Side-chain replacements in an antibody Fv directed at ribosomal protein L7Ae

An exposed phenylalanine, on a helical surface rich in lysine and asparagine, distinguishes this site on 50S ribosomal protein L7Ae from Spiroplasma. All structures and binding outcomes here are computed predictions, with no affinity measurements behind them.

Target: MGLDLDKILGSLGIISSTGKLIYGSKLFDQIKSQKVKIIFTTSDMGKSQLKKINDKANFYNVKIINNLFDSEKLSKAIGKTNIKSVGVSDENFVKLLLNKIE

Starting Fv: VH: EVQLVESGGGLIQPGGSLRLSCAASGLTISKSLMSWVRQAPGKGLEWVSVLRPNGSTNYAGSVKGRFTISRDNSKNTLYLQMNSLRAEDTAVYYCARTGEDGDSIVWGQGTTVTVSS VL: DIQMTQSPSSLSASVGDRVTITCRASQSISYYLNWYQQKPGKAPKLLIYAADTLQSGVPSRFSGSGSGTDFTLTISSLQPEDFATYYCQQNYNGSRWTFGPGTKVDIK

Predicted structure:
């Protein structure tokens, strides 16, 4: 019943450890090249940046999930700092994540 | 200058088929998010379908299975194939283009489809 | 699908009046709410996107506010050219748009 955020964050951490998590400056480029299949944004993402990423997701038909967790939780889970959005391109990881969300 | 011009509307009997065209100038349809929106007489706006640069599509439930959105990149033209037409499909049909940033939308002037016996 | 409602369905106001139109979504759509103006016989014109961001070339008397489920379009001082029907539209779930039923603004 409801989301298991720890399992979602744990999965993102595993994806990060494989080198297949997309974030930072490369995220927009890979959205435009249609490699990204799902995006997560944090609850504390600024409005201007949030609009920009959601416009790109809509334009390129990329599933986007907002507001599941804040930047502190996401960044800790993936071993980074100040991360507010991430993307996943690997179809198997996307399916794994969707099963935990849906 | 960016322009969208719809054509192909007309009078058709229920059960018939019709193909609408939307010719574009000043923009490249294959690199644009293209939509069809309709407006029945005296009614509000109703989204019909979208075609994205990557080729993915979506349809309103009321037209799914009967309407097909497509494009011909060599002619820079968007299409809406409408099959099994019903009286409730009577409307002005607009094509619309949304840019990557979502802050401008170009609309055509519309083409009228009337489905009547 | 996400249902959109608008209130009022119509109104009459004088030039110079402050006009407020509301829009409600059946579920949270965050900031993904646009406002359109449509005059008779014309295609819709985008006024506001992302709930509160004014489209280029739109007069500053138009403003938007809200997030989540409740949104407002305000015309601070109604002008004669503002006779139109106004629609809200959600774009939260990608490009599967849903429009509100519209609010007709007549000048008294």
């Amino acid at each position: 019943m409801g989301l298991d955020l720890d399992k979602i964050l744990g999965s993102l951490g595993i994806i990060s450890s494989t080198g297949k998590l997309i974030y930072g400056s490369k995220l927009f480029d890979q959205i435009k090249s249609q490699k990204v299949k799902i995006i997560f944004t944090t609850s504390d993402m600024g409005k201007s940046q949030l609009k920009k990423i959601n416009d790109k997701a809509n334009f390129y038909n990329v599933k986007i999930i907002n507001n599941l967790f804040d930047s502190e939780k996401l960044s800790k889970a993936i071993g980074k700092t100040n991360i507010k959005s991430v993307g996943v391109s690997d179809e198997n990881f996307v399916k794994l994540l969707l099963n935990k969300i849906e | 200058e960016v322009q969208l011009v719809e054509s192909g509307g007309g009078l058709i009997q229920p059960g018939g088929s019709l193909r609408l065209s939307c010719a574009a100038s000043g923009l490249t349809i294959s690199k644009s998010l293209m939509s069809w929106v309709r407006q029945a007489p005296g009614k509000g706006l109703e989204w019909v379908s979208v075609l994205r640069p990557n080729g993915s599509t979506n349809y309103a439930g009321s037209v799914k299975g009967r309407f097909t959105i497509s494009r011909d990149n060599s002619k820079n033209t968007l299409y809406l194939q409408m099959n099994s037409l019903r009286a409730e499909d009577t409307a002005v049909y607009y094509c619309a283009r949304t840019g990557e940033d979502g802050d401008s939308i170009v609309w055509g002037q519309g083409t009228t489809v009337t489905v009547s016996s | 699908d996400i249902q959109m409602t608008q209130s009022p369905s119509s109104l009459s106001a004088s030039v110079g009046d402050r006009v407020t139109i509301t829009c409600r979504a059946s579920q949270s759509i965050s900031y993904y709410l646009n406002w359109y103006q449509q005059k008779p016989g014309k295609a819709p014109k985008l006024l506001i996107y992302a709930a509160d961001t004014l489209q280029s070339g739109v007069p500053s008397r138009f403003s938007g506010s809200g997030s989540g489920t409740d949104f407002t379009l305000t015309i601070s001082s109604l002008q004669p050219e503002d006779f139109a029907t106004y629609y809200c539209q959600q774009n939260y779930n990608g490009s599967r748009w849903t429009f509100g039923p519209g609010t007709k603004v007549d000048i008294k």

Binder residues carry the prefix H: (heavy chain) or L: (light chain), and unprefixed residues belong to the target. Numbering is sequential along each chain rather than following an antibody scheme. Initially, the heavy-chain loops surround Asn58, Phe59 and Tyr60 and reach Lys56, while the light chain covers Lys47, Leu50, Lys51 and Asn54. Each variant is made from and compared with the template, the best design so far, which changes only where stated.

(1) For this binder, L:N93D is predicted to be binding-neutral. Neither the amide nor the carboxylate at this CDR-L3 position holds a steady contact with the target, so the added charge appears to have no partner.

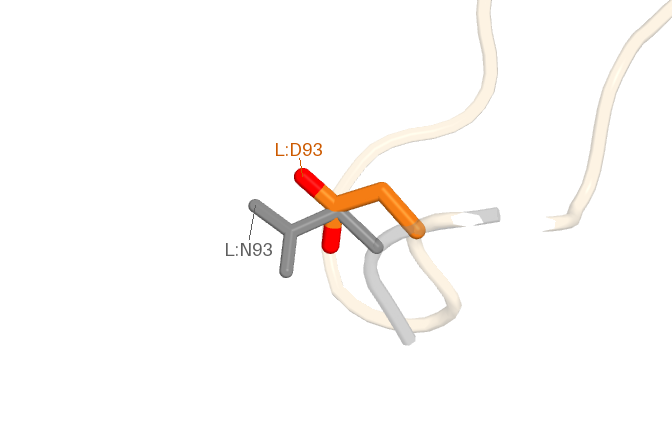
The L:N93D site, with the old side chain gray and the new one orange; target residues, blue in close-ups, are too distant to appear here. Throughout, dashed lines are the polar contacts of just the one model drawn; the text counts only contacts that most of the models share.

(2) H:D101W makes predicted binding weaker. In CDR-H3, H:Asp101 forms a salt bridge with Lys56 and a backbone hydrogen bond to Lys51. The tryptophan variant cannot be placed reliably, but a bulky, uncharged ring is plausibly a poor substitute among lysines.

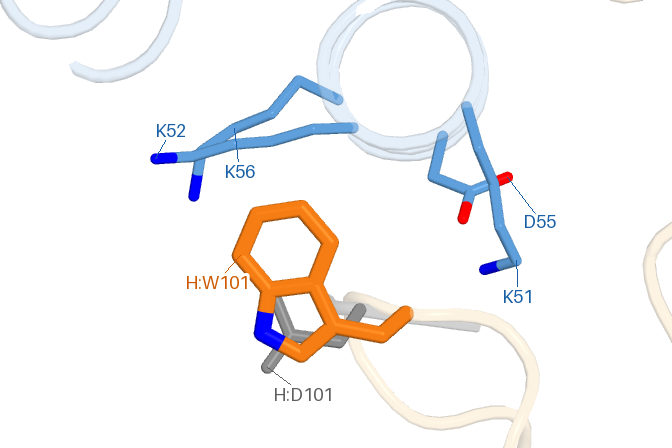
H:D101W with Lys51, Lys52, Asp55 and Lys56.

(3) As a variant of the template, L:S95A is expected to bind the target equally well. L:Ser95 in CDR-L3 only grazes Asn58, whereas alanine hydrogen-bonds to it through the backbone. The serine hydroxyl seems dispensable.

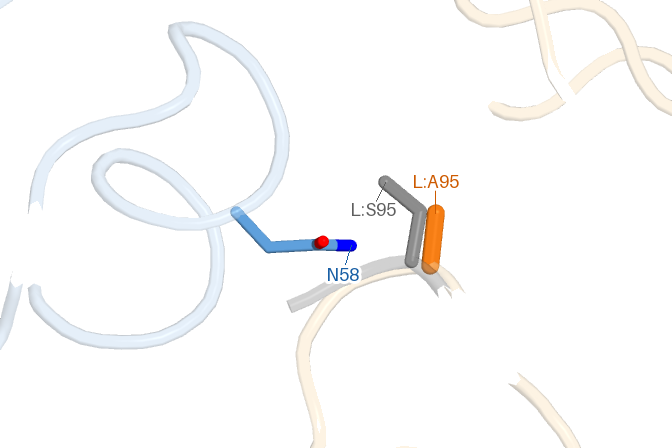
L:S95A beside Asn58.

(4) For this binder, L:Y49A is modelled as binding-neutral. The framework tyrosine lies against Lys51, and alanine gives up that contact. A new salt bridge from H:Asp103 to Lys51 and a hydrogen bond from L:Tyr32 to the Leu50 backbone may compensate.

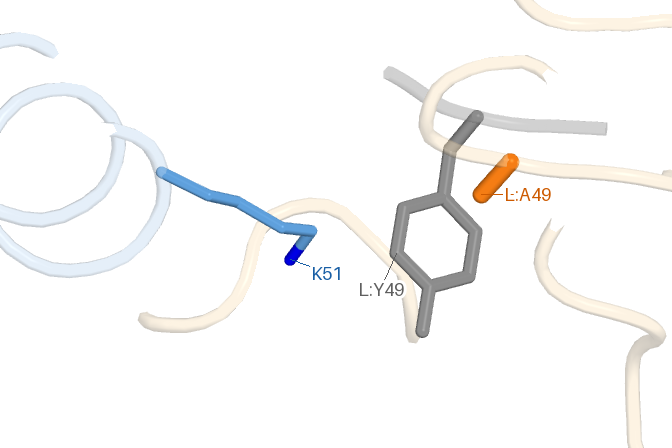
L:Y49A beside Lys51.

(5) L:Y31I makes no appreciable difference to predicted binding. The CDR-L1 tyrosine rests on Lys47 and Leu50, while isoleucine reaches only Lys47. L:Tyr32 again gains a hydrogen bond to the Leu50 backbone, perhaps offsetting the lost packing.

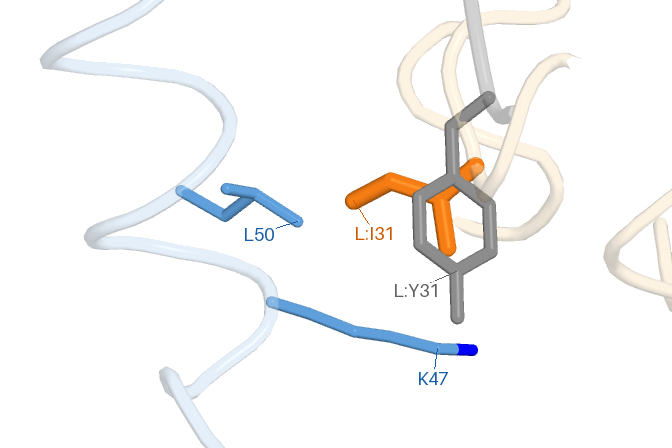
L:Y31I with Lys47 and Leu50.

(6) As a variant of the template, H:E100Y is a weaker binder in the prediction. H:Glu100 in CDR-H3 lies against Lys56, Phe59 and Tyr60 and hydrogen-bonds to Tyr60. The variant's pose is uncertain, so it is only an inference that this niche prefers a flexible acid to another ring.

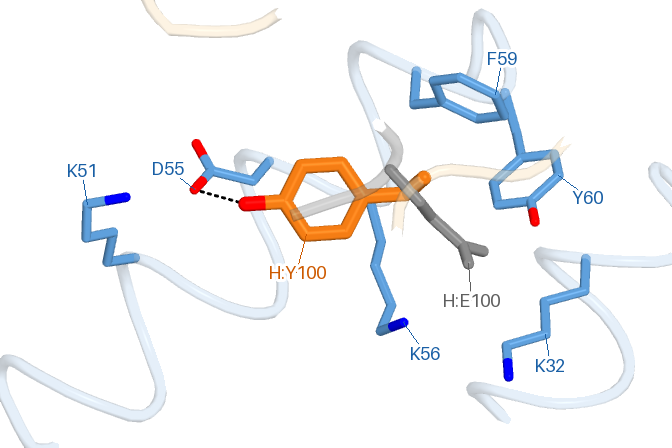
H:E100Y with nearby residues including Lys56, Phe59 and Tyr60.

(7) For this binder, L:Y32F is predicted to help binding greatly. The CDR-L1 tyrosine contacts only Asn54, but phenylalanine nestles against Leu50, Lys51 and Asn54. The backbones of L:Ala50 and L:Asn91 gain hydrogen bonds to Lys47 and Asn54, respectively, and L:Tyr92 meets Asn66. With no hydroxyl to bury, the ring probably sits more closely against leucine and the lysine's hydrocarbon stem. This variant becomes the template.

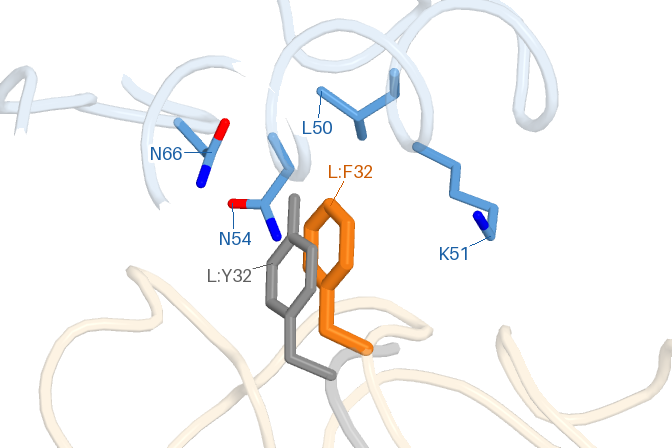
L:Y32F with Leu50, Lys51, Asn54 and Asn66.

(8) L:F32M with L:A50E leaves predicted binding about the same. Methionine keeps Leu50 and Asn54 but releases Lys51. The CDR-L2 glutamate lies against Lys51 instead and lacks alanine's backbone hydrogen bond to Lys47. A flexible nonpolar chain may serve at L:32, although the replacements could be offsetting each other.

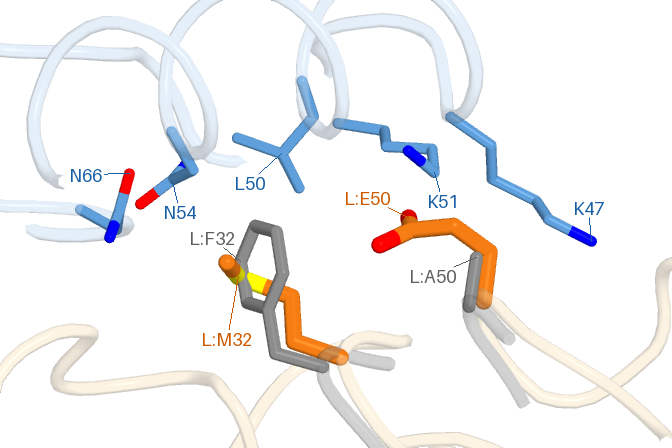
L:F32M and L:A50E with Lys47, Leu50, Lys51 and Asn54.

(9) As a variant of the template, L:D52W with L:G94Q is expected to be a weaker binder. In CDR-L2, tryptophan trades the aspartate's salt bridge with Lys47 for simple packing. In CDR-L3, glutamine loses the glycine's backbone hydrogen bond to Asn58. This variant alone cannot show which loss matters.

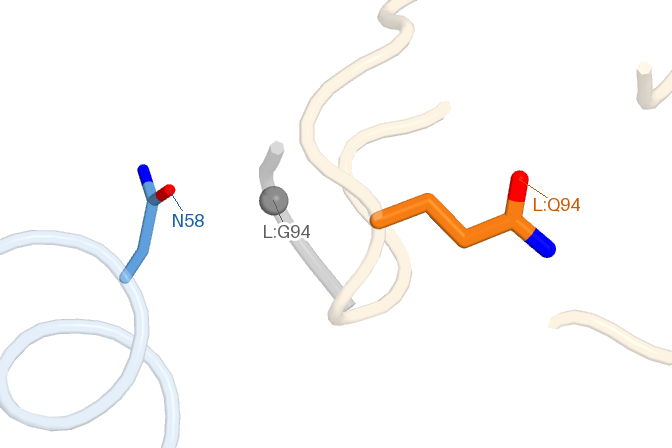
L:G94Q beside Asn58.

(10) For this binder, L:N91G with L:Y92L hinders predicted binding. Glycine forfeits the backbone hydrogen bond from L:Asn91 to Asn54, and leucine contacts Asn54 and Asn58 where tyrosine reached Asn66. CDR-H2 also loses contacts with Gln34, Tyr60 and Asn61, suggesting that the CDR-L3 pair shifts the whole Fv.

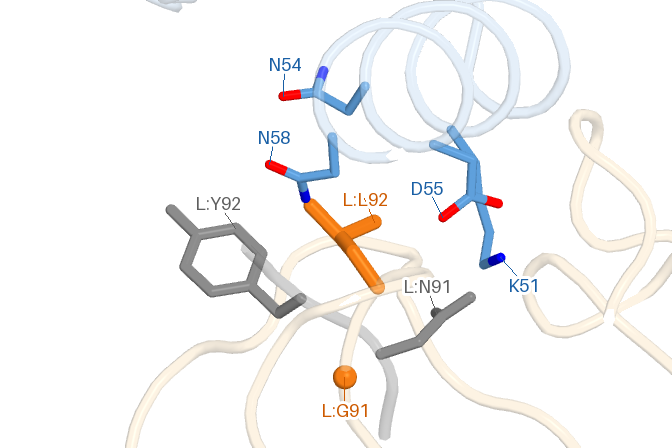
L:N91G and L:Y92L with Lys51, Asn54, Asp55 and Asn58, the old binder superposed on the new pose.

(11) L:G94I makes binding essentially no different in the model. Isoleucine merely brushes Asn58, without the glycine's backbone hydrogen bond. That bond appears expendable, which casts suspicion on L:D52W in variant 9.

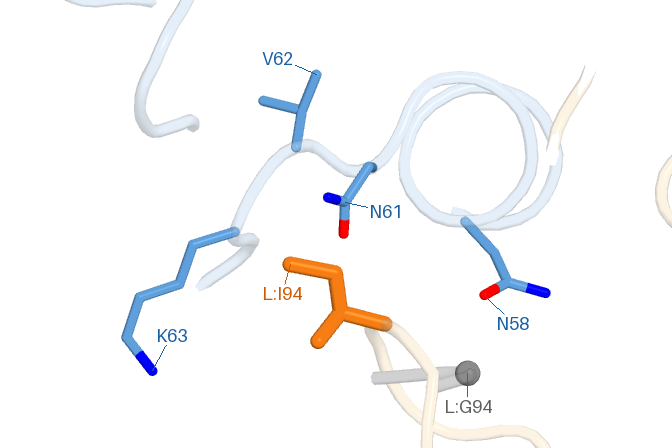
L:G94I with Asn58, Asn61, Val62 and Lys63.

(12) As a variant of the template, H:P53F is predicted to be an equally effective binder. The CDR-H2 proline touches Phe59, and phenylalanine extends the contact to Gln34 and Tyr60. However, H:Asn54 and H:Ser56 lose hydrogen bonds to the Tyr60 backbone and Asn61, respectively, and H:Asp101 and H:Asp103 approach the like-charged Asp55. Gains and losses may cancel.

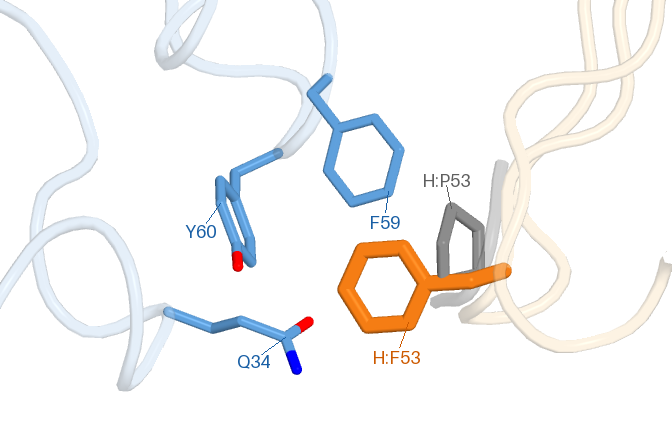
H:P53F with Gln34, Phe59 and Tyr60.

(13) For this binder, L:Y31F is computed to help binding. In the current template, the tyrosine rests on Lys47 and Leu50 and hydrogen-bonds to the Lys47 backbone. Phenylalanine gives up that bond but adds packing against Lys51. Since isoleucine brought no predicted gain in the starting design, the benefit probably comes from a broad nonpolar ring. This variant becomes the template.

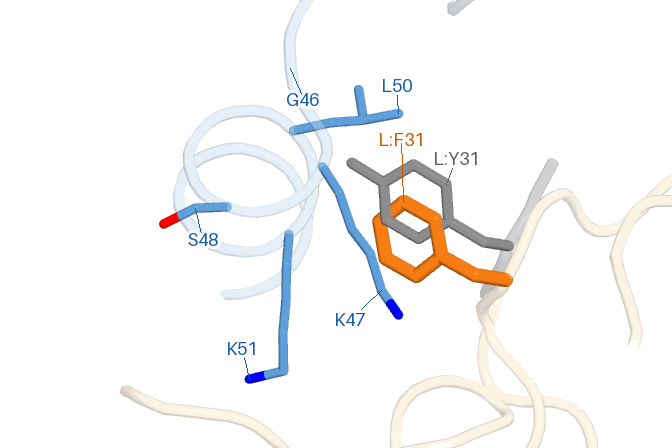
L:Y31F with nearby residues including Lys47, Leu50 and Lys51.

(14) L:D52W, now on its own, makes predicted binding weaker. Packing again takes the place of the salt bridge with Lys47, and a new hydrogen bond from L:Thr53 to that lysine does not make up the difference. The charge pair appears to matter.

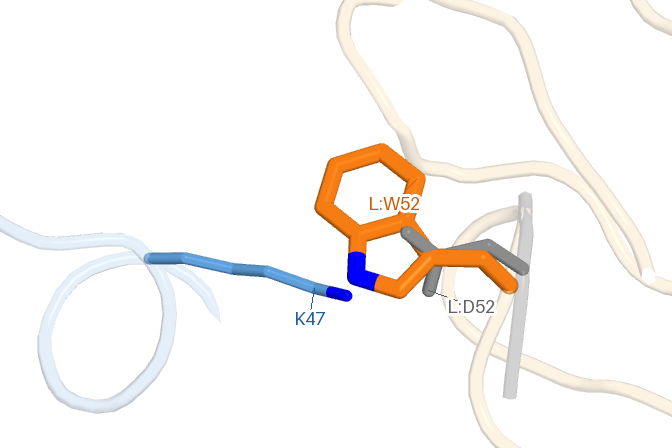
L:D52W beside Lys47.

(15) As a variant of the template, H:T98G is modelled as a weaker binder. H:Thr98 has only marginal contact with Phe59, so its direct contacts explain little. H:Asp103 loses its packing and salt bridge with Lys51, hinting that glycine loosens CDR-H3.

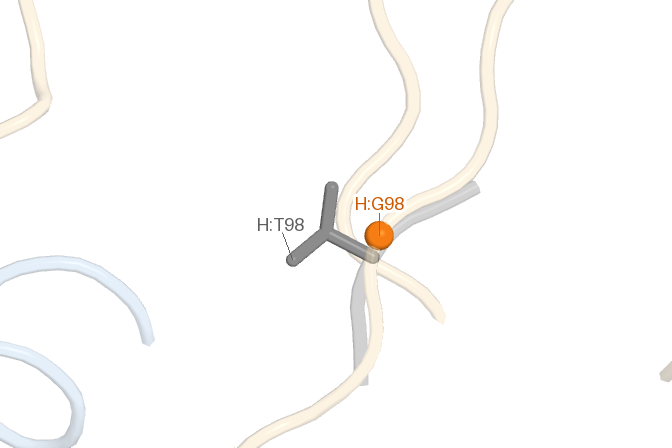
The H:T98G site, with no target residue close enough to be drawn.

(16) For this binder, L:S30I with L:N93D is predicted to help binding. The CDR-L1 serine scarcely reaches Leu50, whereas isoleucine settles against Leu50 and Asn66. L:Asp93 only skims Asn58, and H:Glu100 gains a salt bridge with Lys56. The added nonpolar packing is the likelier cause, given variant 1, but L:S30I is not tested alone. Both replacements enter the template.

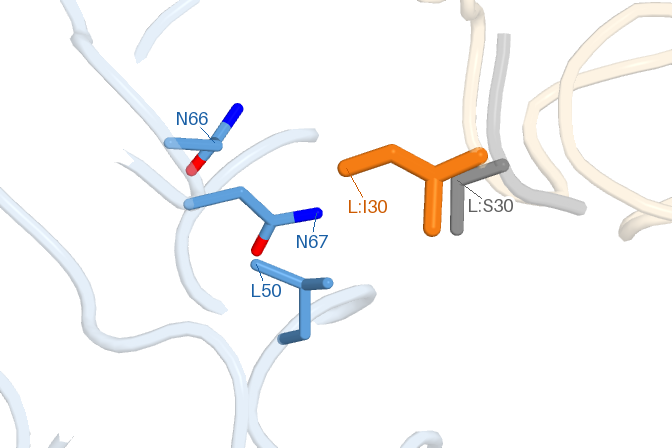
L:S30I with Leu50, Asn66 and Asn67.

(17) H:R52S with L:F32I makes predicted binding much weaker. In CDR-H2, arginine hydrogen-bonds to the Asn58 backbone and lies along Asn61, while serine is too short to do more than graze Phe59 and Asn61. Isoleucine keeps Asn54 but loses Leu50 and Lys51, perhaps lacking the reach of phenylalanine or methionine. The penalty cannot be divided between the replacements.

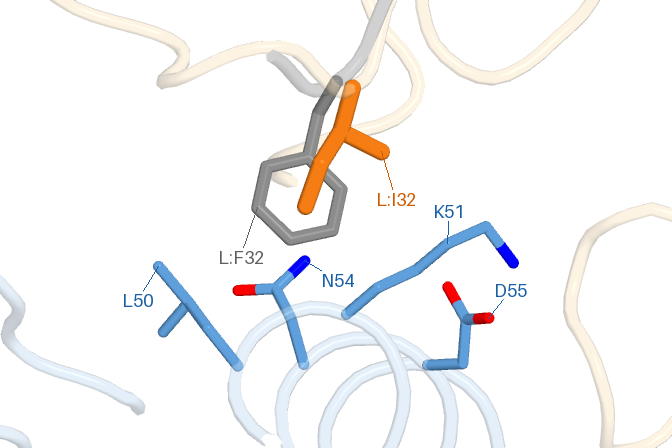
L:F32I with Leu50, Lys51, Asn54 and Asp55.

(18) As a variant of the template, H:E100M with L:D52Q is expected to be a far weaker binder. Methionine leaves the glutamate's niche at Lys56, Phe59 and Tyr60 for Lys51, Asn54 and Asp55, and H:Asp101 switches its salt bridge from Lys56 to Lys51. Glutamine makes no lasting contact where aspartate paired with Lys47. Both replacements remove an acid facing a lysine, and either or both may be responsible.

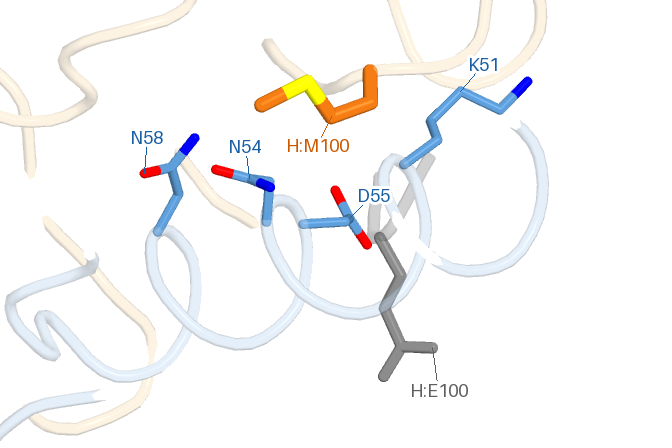
H:E100M with Lys51, Asn54, Asp55 and Asn58, the old binder superposed on the new pose.

The best design is variant 16, which carries L:S30I, L:Y31F, L:Y32F and L:N93D. It is predicted to bind far better than the starting Fv, and its interface is modelled with confidence.

Final Fv: VH: EVQLVESGGGLIQPGGSLRLSCAASGLTISKSLMSWVRQAPGKGLEWVSVLRPNGSTNYAGSVKGRFTISRDNSKNTLYLQMNSLRAEDTAVYYCARTGEDGDSIVWGQGTTVTVSS VL: DIQMTQSPSSLSASVGDRVTITCRASQSIIFFLNWYQQKPGKAPKLLIYAADTLQSGVPSRFSGSGSGTDFTLTISSLQPEDFATYYCQQNYDGSRWTFGPGTKVDIK

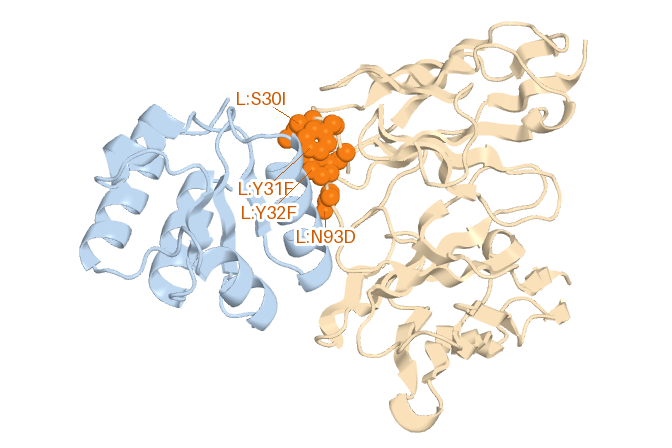
The final complex, with the target pale blue, the binder pale orange and the side chains that differ from the start as orange spheres.

For this target, the predictions favor nonpolar side chains over Leu50 and the stems of Lys47 and Lys51: phenylalanine rather than tyrosine at L:31 and L:32, and probably isoleucine at L:30. They also favor acids facing the lysines, with L:Asp52 at Lys47, H:Asp103 at Lys51, and H:Glu100 and H:Asp101 at Lys56, although nearby Asp55 may limit further negative charge. H:Leu33, H:Pro53 and H:Glu100 enclose Phe59, where a larger ring at H:53 brings no predicted gain.

The polar edge at Asn54, Asn58 and Asn61 is met by hydrogen bonds and packing from H:Arg52, H:Ser56, L:Asn91 and L:Tyr92. Of these, H:Arg52, L:Asn91 and L:Tyr92 seem worth keeping, though they are tested only in paired replacements. L:49 and L:93 to L:95 tolerate the single replacements tried. The predictions argue against exchanging the lysine-facing acids for aromatic or other uncharged residues, against glycine at H:98 and, less certainly, against a short branched side chain at L:32.